The target is the molybdopterin synthase sulfur carrier subunit from Artemia franciscana.

Target sequence: MNPLLYTGVMKTVKTLFFASAKQSVGLTESVISLEKDNYLGRELLDLIIQQFRELEELRPSLTLAVNEEYISLDDTLHAETIFEVAVIPPLSGG

Starting nanobody (VHH), numbered sequentially along the chain: QVQLVESGGGSVQAGGSLRLSCAASGKTFSINTMGWFRQAPGKEREGVAALWTRLGYTYYADSVKGRFTVSLDNAKNTVYLQMNSLKPEDTALYYCAAKERVATEPLKAEEYDYWGQGTQVTVSA

Modelled complex:
Amino acid sequence: MNPLLYTGVMKTVKTLFFASAKQSVGLTESVISLEKDNYLGRELLDLIIQQFRELEELRPSLTLAVNEEYISLDDTLHAETIFEVAVIPPLSGG
Amino acid sequence: QVQLVESGGGSVQAGGSLRLSCAASGKTFSINTMGWFRQAPGKEREGVAALWTRLGYTYYADSVKGRFTVSLDNAKNTVYLQMNSLKPEDTALYYCAAKERVATEPLKAEEYDYWGQGTQVTVSA
């Protein structure tokens, strides 16, 4: 068995949840594992929701910030440069 | 390059109100976080309130929740801090701060890139 194949699966990335996303997940912070070298913003969002299925109802409205910068779903992101992802729903009226 | 100028400080009796203003100039479209901090003599600077300029989220220190409100006027590039029900413990030099990125810990001073020179607030018993 090749040890590099066994360990080459993941880069762990801190994931932060805000507002209703935090309420739905029940956590302020967690991690996700990135297996690919590159992600579209939409693929990163899909990965997060696959792990935190409570976010599915919020999916159409979520904004992501990667390394403190807002991204679009069409942005291409290099996994090795991603250290933090913030999951931010829209501000509710109240 | 962003410059910040605070105004609106002064003296007021406990229970009173003041409204601080922070006028931003320069490359203000690049600013994604704005915050208010304060420092009393002999104490460390502490976060009071902050705002994510694009998404409108606001954050408050527990000691000011329900009494202080931060808001933004995009047309004037000005952030405000409305301070109601003021207490002597609110006496401090108040600073406006700004960050180009989205501050995920918005009440921590270490997050901020630009600072104003401060405006004094004094609350007498």

However plausible they look, the structures and binding effects described here are computed, not measured.

## Candidate 1: p.Arg54Leu

Arg54, in the binder's CDR2, rests against target Tyr70 and is replaced by leucine. Predicted affinity falls sharply, so the starting design remains the reference, the best design so far. No reliable bound pose emerges, leaving no contacts to explain the loss. The position may need a side chain with a polar tip.

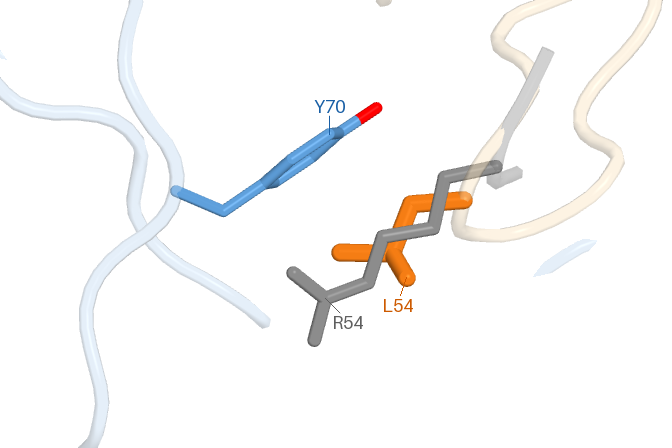
The p.Arg54Leu substitution beside target Tyr70, with the old side chain in gray, the new one in orange and the target in blue. In every panel, a dashed line is a polar contact in that particular model; the text counts only contacts that most of the models share.

## Candidate 2: p.Arg101Lys

Lysine replaces Arg101 in the binder's CDR3, which lies against target Glu68 and Glu69 and forms a salt bridge with the latter. The candidate ranks better and becomes the reference. Lys101 keeps both the packing and the salt bridge, so the contacts do not explain the gain. Its smaller charged group may fit this acidic loop more easily.

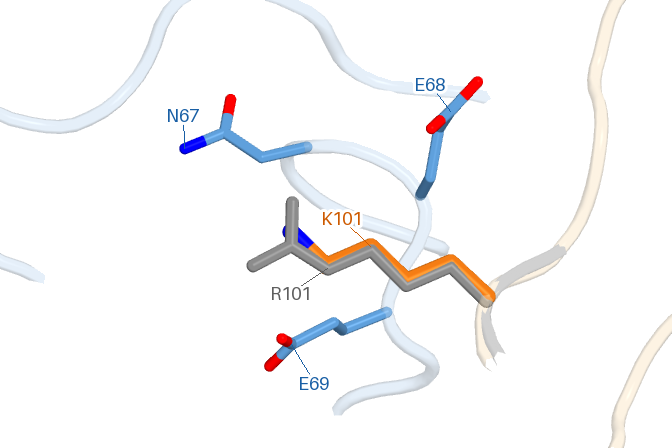
The p.Arg101Lys substitution with target Asn67, Glu68 and Glu69.

## Candidate 3: p.Lys101Tyr

The binder's new Lys101, which touches target Glu68 and pairs with Glu69, is changed to tyrosine. This design underperforms badly in silico, and lysine stays. The complex cannot be modelled with confidence, but a bulky neutral ring is plausibly a poor substitute for a flexible cation beside two carboxylates.

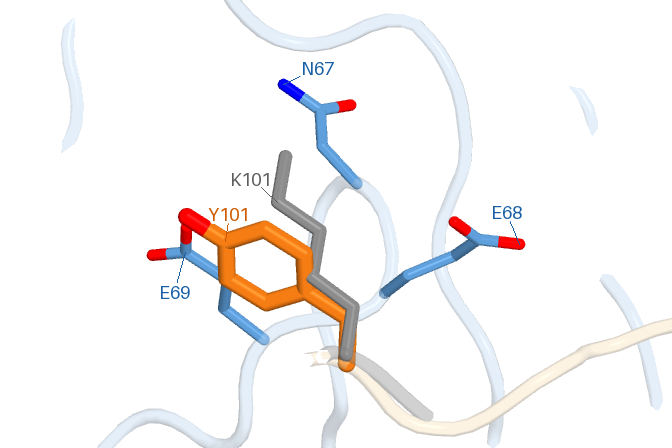
The p.Lys101Tyr variant laid onto the earlier design's pose, near target Asn67, Glu68 and Glu69.

## Candidate 4: p.Tyr59Trp

Binder Tyr59, in CDR2, only grazes target Phe18 and is exchanged for tryptophan. Predicted affinity rises, and Trp59 joins Lys101 in the reference. The larger ring now packs against Phe18, probably burying more of its hydrophobic surface. The gain comes even though binder Tyr57 loses a hydrogen bond to the backbone of target Pro90.

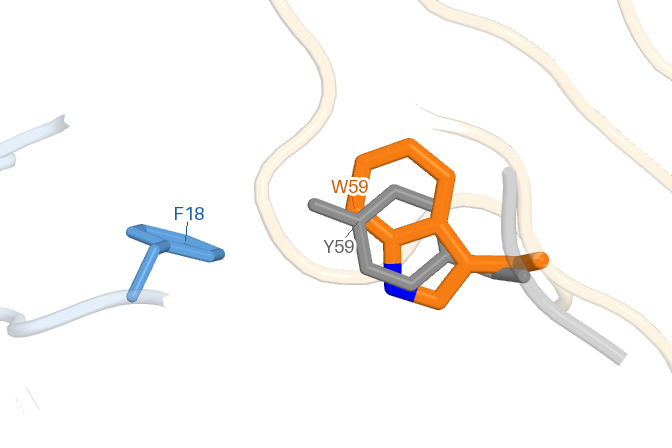
The p.Tyr59Trp substitution next to target Phe18.

## Candidate 5: p.Tyr57Ser

Serine takes the place of binder Tyr57, a CDR2 residue that covers target Ala19, Ile88 and Leu91 and hydrogen-bonds to the backbone of Pro89. The candidate ranks far worse and is dropped. Ser57 makes only a glancing contact with target Leu91. In this setting, the short side chain apparently replaces neither the ring's packing nor its hydrogen bond.

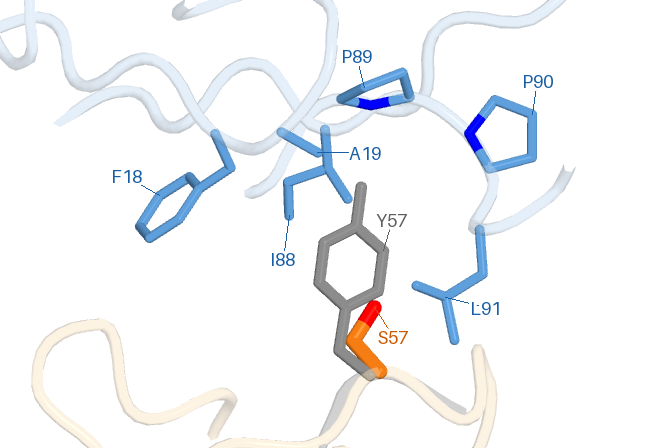
The p.Tyr57Ser substitution among target Ala19, Ile88, Pro89 and Leu91.

## Candidate 6: p.Tyr57Phe

Phenylalanine removes just the hydroxyl from binder Tyr57, the residue that bonds to the target's Pro89 backbone and touches Ala19, Ile88 and Leu91. Predicted affinity falls, leaving the reference unchanged. Phe57 contacts target Ala19 and the whole stretch from Ile88 to Leu91, but makes no hydrogen bond. As the loss is milder than with serine, both ring and hydroxyl seem to contribute.

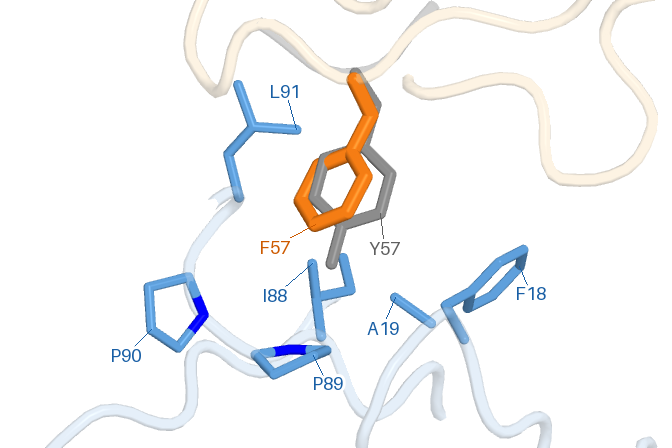
The p.Tyr57Phe substitution with target Ala19 and Ile88 through Leu91.

## Candidate 7: p.Trp52Tyr

Trp52 in the binder's CDR2 spans two target strand residues, Phe18 and Ile88. With tyrosine in its place, the design ranks far worse, so tryptophan is kept. Tyr52 still meets Phe18 but loses Ile88, suggesting that it takes the broader indole ring to cover both parts of this hydrophobic patch.

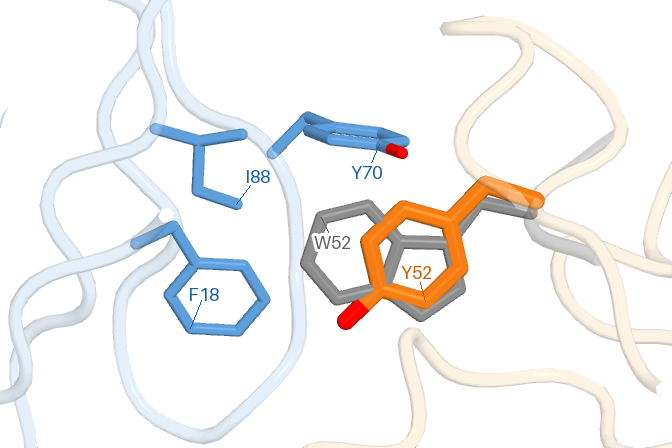
The p.Trp52Tyr substitution near target Phe18, Tyr70 and Ile88.

## Candidate 8: p.Tyr57Ser, p.Lys108Ile, p.Glu111Lys

Three binder residues change together. Tyr57, which contacts target Ala19, Ile88, Leu91 and the Pro89 backbone, becomes serine. In CDR3, Lys108 has no lasting target contact and becomes isoleucine, while Glu111, close to the like charge of target Glu68, becomes lysine. Predicted affinity falls steeply, and none of the three is carried forward.

Ser57 merely brushes target Leu91, and neither Ile108 nor Lys111 engages the target steadily. Binder Thr104 gains hydrogen bonds to target Glu68. These and the removal of a repulsive charge apparently cannot offset the missing tyrosine, though the individual effects are not separated.

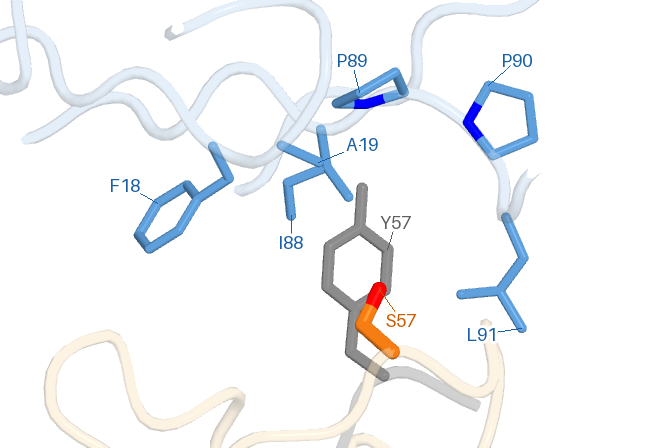
The p.Tyr57Ser site in this candidate, with target Ala19 and Ile88 through Leu91.

## Candidate 9: p.Tyr57Ile

Isoleucine replaces binder Tyr57, which sits on target Ala19, Ile88 and Leu91 and bonds to the Pro89 backbone. The candidate underperforms by a wide margin in silico and is set aside. Its pose is too uncertain to interpret, but hydrophobic character alone seems insufficient at this position.

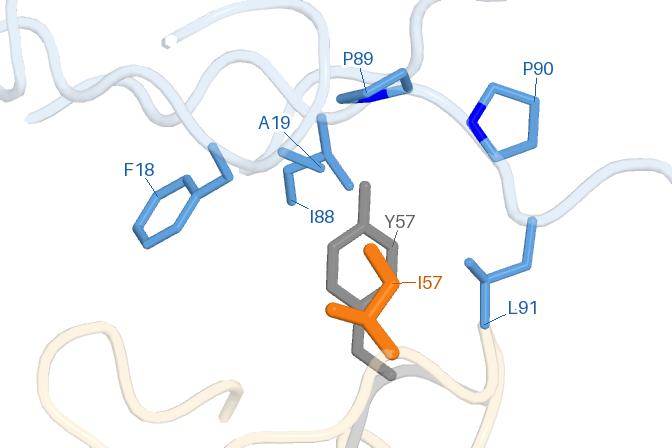
The p.Tyr57Ile substitution alongside target Ala19, Ile88, Pro89 and Leu91.

## Candidate 10: p.Tyr57Arg

The same binder tyrosine, with its packing and its bond to target Pro89, is changed to arginine. This ranks far worse, and the reference stands. Again there is no dependable pose. One possible reason is the cost of placing a charge against the nonpolar side chains of target Ala19, Ile88 and Leu91.

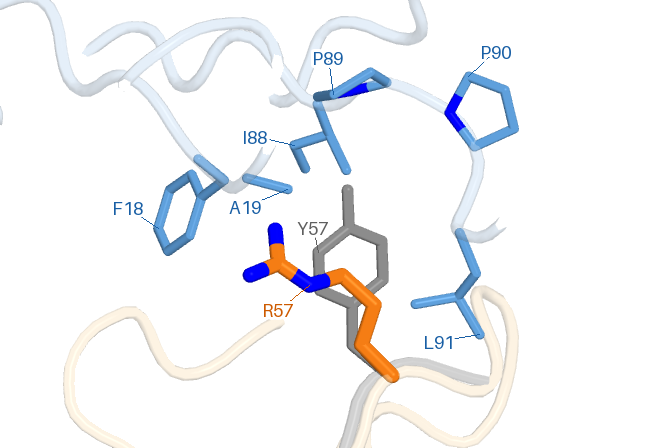
The p.Tyr57Arg variant laid onto the earlier design's pose, with target Ala19 and Ile88 through Leu91.

## Candidate 11: p.Arg54Glu

Glutamate reverses the charge of binder Arg54, which leans on target Tyr70. Predicted affinity is essentially unchanged, and the reference keeps arginine. Glu54 also lies against Tyr70. Taken with the leucine result, this suggests that having a polar end matters more here than the sign of its charge.

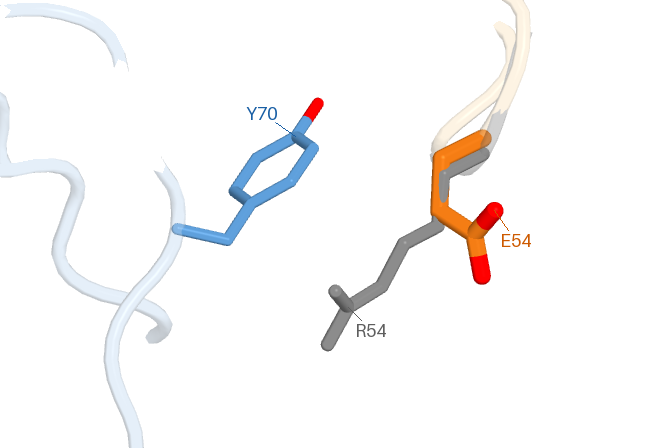
The p.Arg54Glu substitution beside target Tyr70.

## Candidate 12: p.Lys99Arg

Lys99 in the binder's CDR3 forms a salt bridge with target Glu68 and is swapped for arginine. The design ranks worse, so lysine remains. Arg99 makes the same bridge, and the contacts offer no explanation. The broader guanidinium group may simply fit less comfortably.

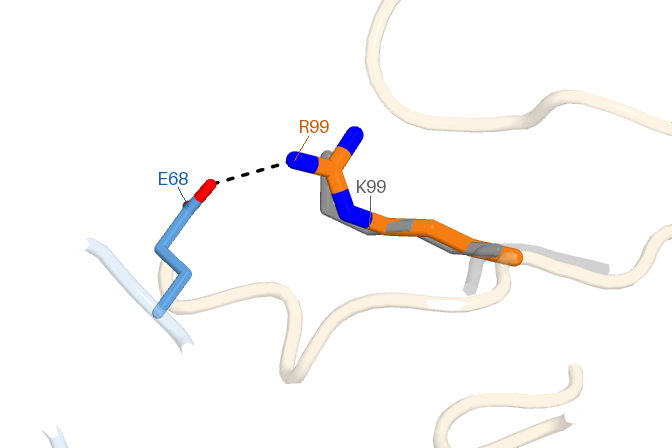
The p.Lys99Arg substitution next to target Glu68.

## Candidate 13: p.Tyr57Ser, p.Trp59Tyr, p.Glu111Lys

Binder Tyr57, in contact with target Ala19, Ile88, Leu91 and the Pro89 backbone, becomes serine. Binder Trp59, lying on target Phe18, reverts to tyrosine, and binder Glu111, near target Glu68, becomes lysine. The combination outperforms the reference in silico, and all three substitutions are carried forward.

Ser57 now hydrogen-bonds to the target backbone at Pro89 and Leu91. Nearby, binder Leu55 adds packing against target Pro90 and a backbone-to-backbone bond with Leu91. Tyr59 rests on target Phe18, Lys111 has no stable contact, and binder Val102 gains target Ala65. In exchange, binder Lys101 loses its packing and salt bridge with target Glu69, and binder Thr104 leaves target Phe18.

CDR2 seems to have traded a ring's packing for a closer fit to the target backbone. No single substitution can take the credit. Candidate 8 also has Ser57 and Lys111, but with Trp59 and Ile108, so the surrounding sequence appears to matter greatly.

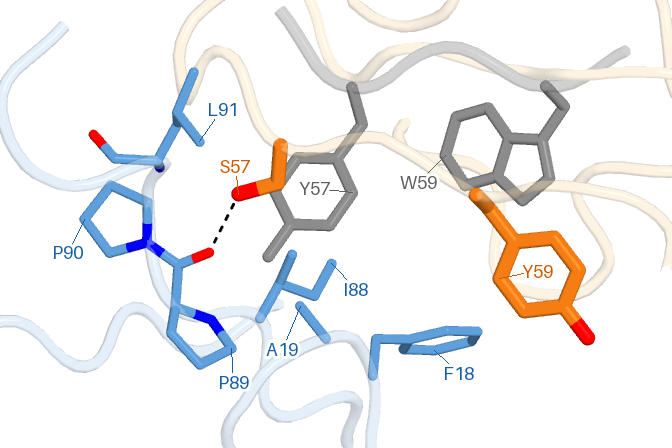
The p.Tyr57Ser and p.Trp59Tyr substitutions with target Phe18, Ala19 and Ile88 through Leu91.

## Candidate 14: p.Val102Met

Methionine replaces binder Val102, a CDR3 residue nestled among target Ala65, Glu68, Glu69 and Tyr70, with its backbone bonded to that of Glu68. A large fall in predicted affinity follows, and valine is retained.

Met102 keeps the backbone bond but packs only against target Tyr70 and Ile88. Binder Lys101 and Thr104 gain contacts, while binder Asn32 loses target Tyr70 and binder Leu55 loses target Thr63 and Pro90. The longer side chain probably overfills valine's niche and shifts the neighbouring loops.

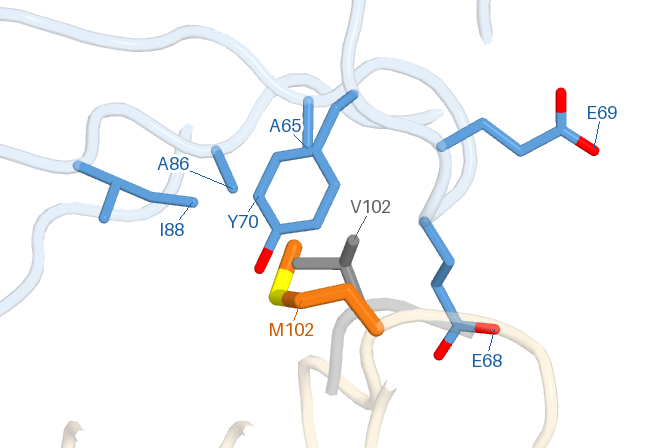
The p.Val102Met substitution among target Ala65, Glu68, Glu69, Tyr70 and Ile88.

## Candidate 15: p.Leu55Ala

Binder Leu55 touches target Thr63, Tyr70, Ile88 and Pro90 and shares a backbone hydrogen bond with Leu91. Shortened to alanine, it gives a design that ranks far worse and is not kept. Ala55 preserves the backbone bond but none of the packing, which points to the leucine side chain as a major hydrophobic anchor.

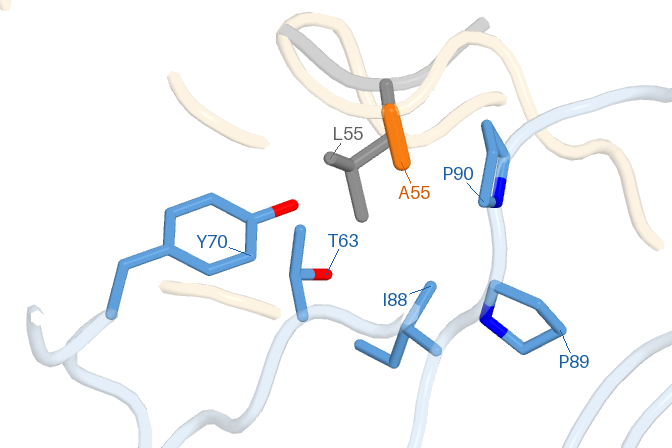
The p.Leu55Ala substitution with target Thr63, Tyr70, Ile88 and Pro90.

## Candidate 16: p.Arg54Leu

Leucine replaces binder Arg54 in the current reference, where the arginine still meets target Tyr70. Predicted affinity falls, and arginine stays. Leu54 maintains that contact, but binder Leu55 loses target Tyr70 and Ile88, and binder Ser57 loses its bond to target Leu91. A branched nonpolar residue here may unsettle the adjoining part of CDR2.

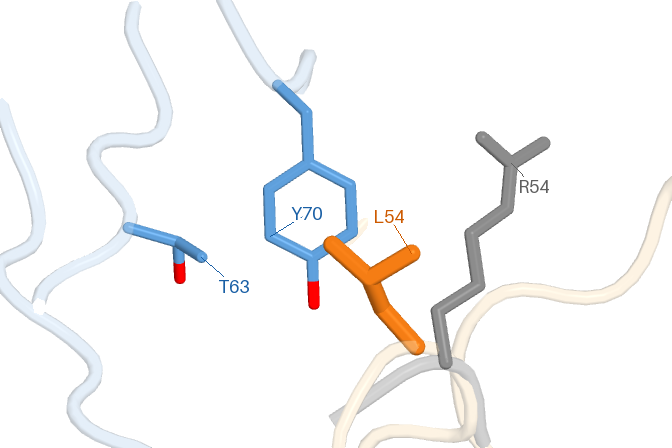
The p.Arg54Leu substitution near target Thr63 and Tyr70.

## Candidate 17: p.Ser57Gly

Glycine removes the side chain of binder Ser57, which hydrogen-bonds to the target backbone at Pro89 and Leu91. The candidate underperforms heavily in silico, so serine is kept. Gly57 scarcely reaches Leu91 and makes neither bond. The missing hydroxyl is the likely cause, perhaps together with added loop flexibility.

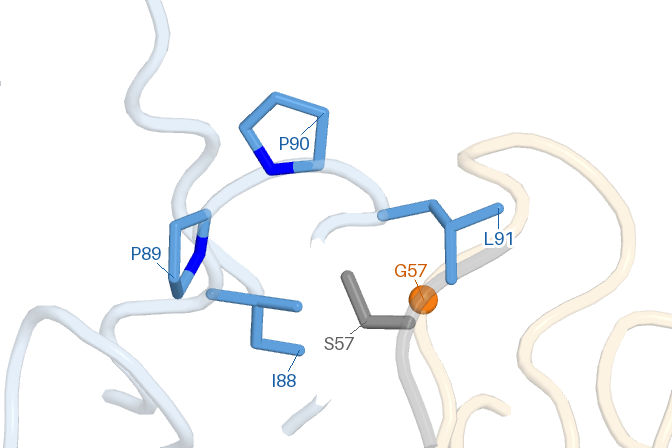
The p.Ser57Gly substitution beside target Ile88, Pro89, Pro90 and Leu91.

## The final design

Candidate 13 is the best overall, ranking far better than the start, with a confidently predicted interface. Its net substitutions are p.Tyr57Ser, p.Arg101Lys and p.Glu111Lys, since position 59 has returned to tyrosine.

Final sequence: QVQLVESGGGSVQAGGSLRLSCAASGKTFSINTMGWFRQAPGKEREGVAALWTRLGSTYYADSVKGRFTVSLDNAKNTVYLQMNSLKPEDTALYYCAAKEKVATEPLKAEKYDYWGQGTQVTVSA

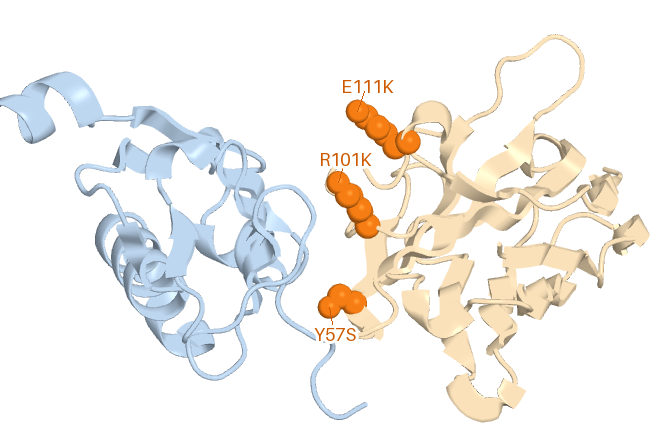
The whole final complex, with the target in pale blue, the binder in pale orange and the side chains that differ from the start as orange spheres.

## What this target wants from a binder

The predictions favor well-fitted hydrophobic side chains at three binder positions. Trp52 bridges target Phe18 and Ile88, Leu55 covers target Thr63, Tyr70, Ile88 and Pro90, and compact Val102 fits beside target Ala65 and Glu68 through Tyr70. An aromatic residue at binder position 59 adds cover for target Phe18.

At binder position 57, they favor a hydroxyl that can reach the target backbone around Pro89. Tyrosine provides it in the earlier designs, while serine does so only in the combination with Tyr59 and Lys111. Near the target's acidic Glu68, lysine is preferred over arginine at binder positions 99 and 101. The best design also drops the like charge at binder position 111, although that substitution is never tested alone.

The predictions argue against shrinking binder residues 52 or 55, lengthening 102, putting tyrosine at 101, removing the hydroxyl at 57, or placing leucine at 54, where either charge is tolerated.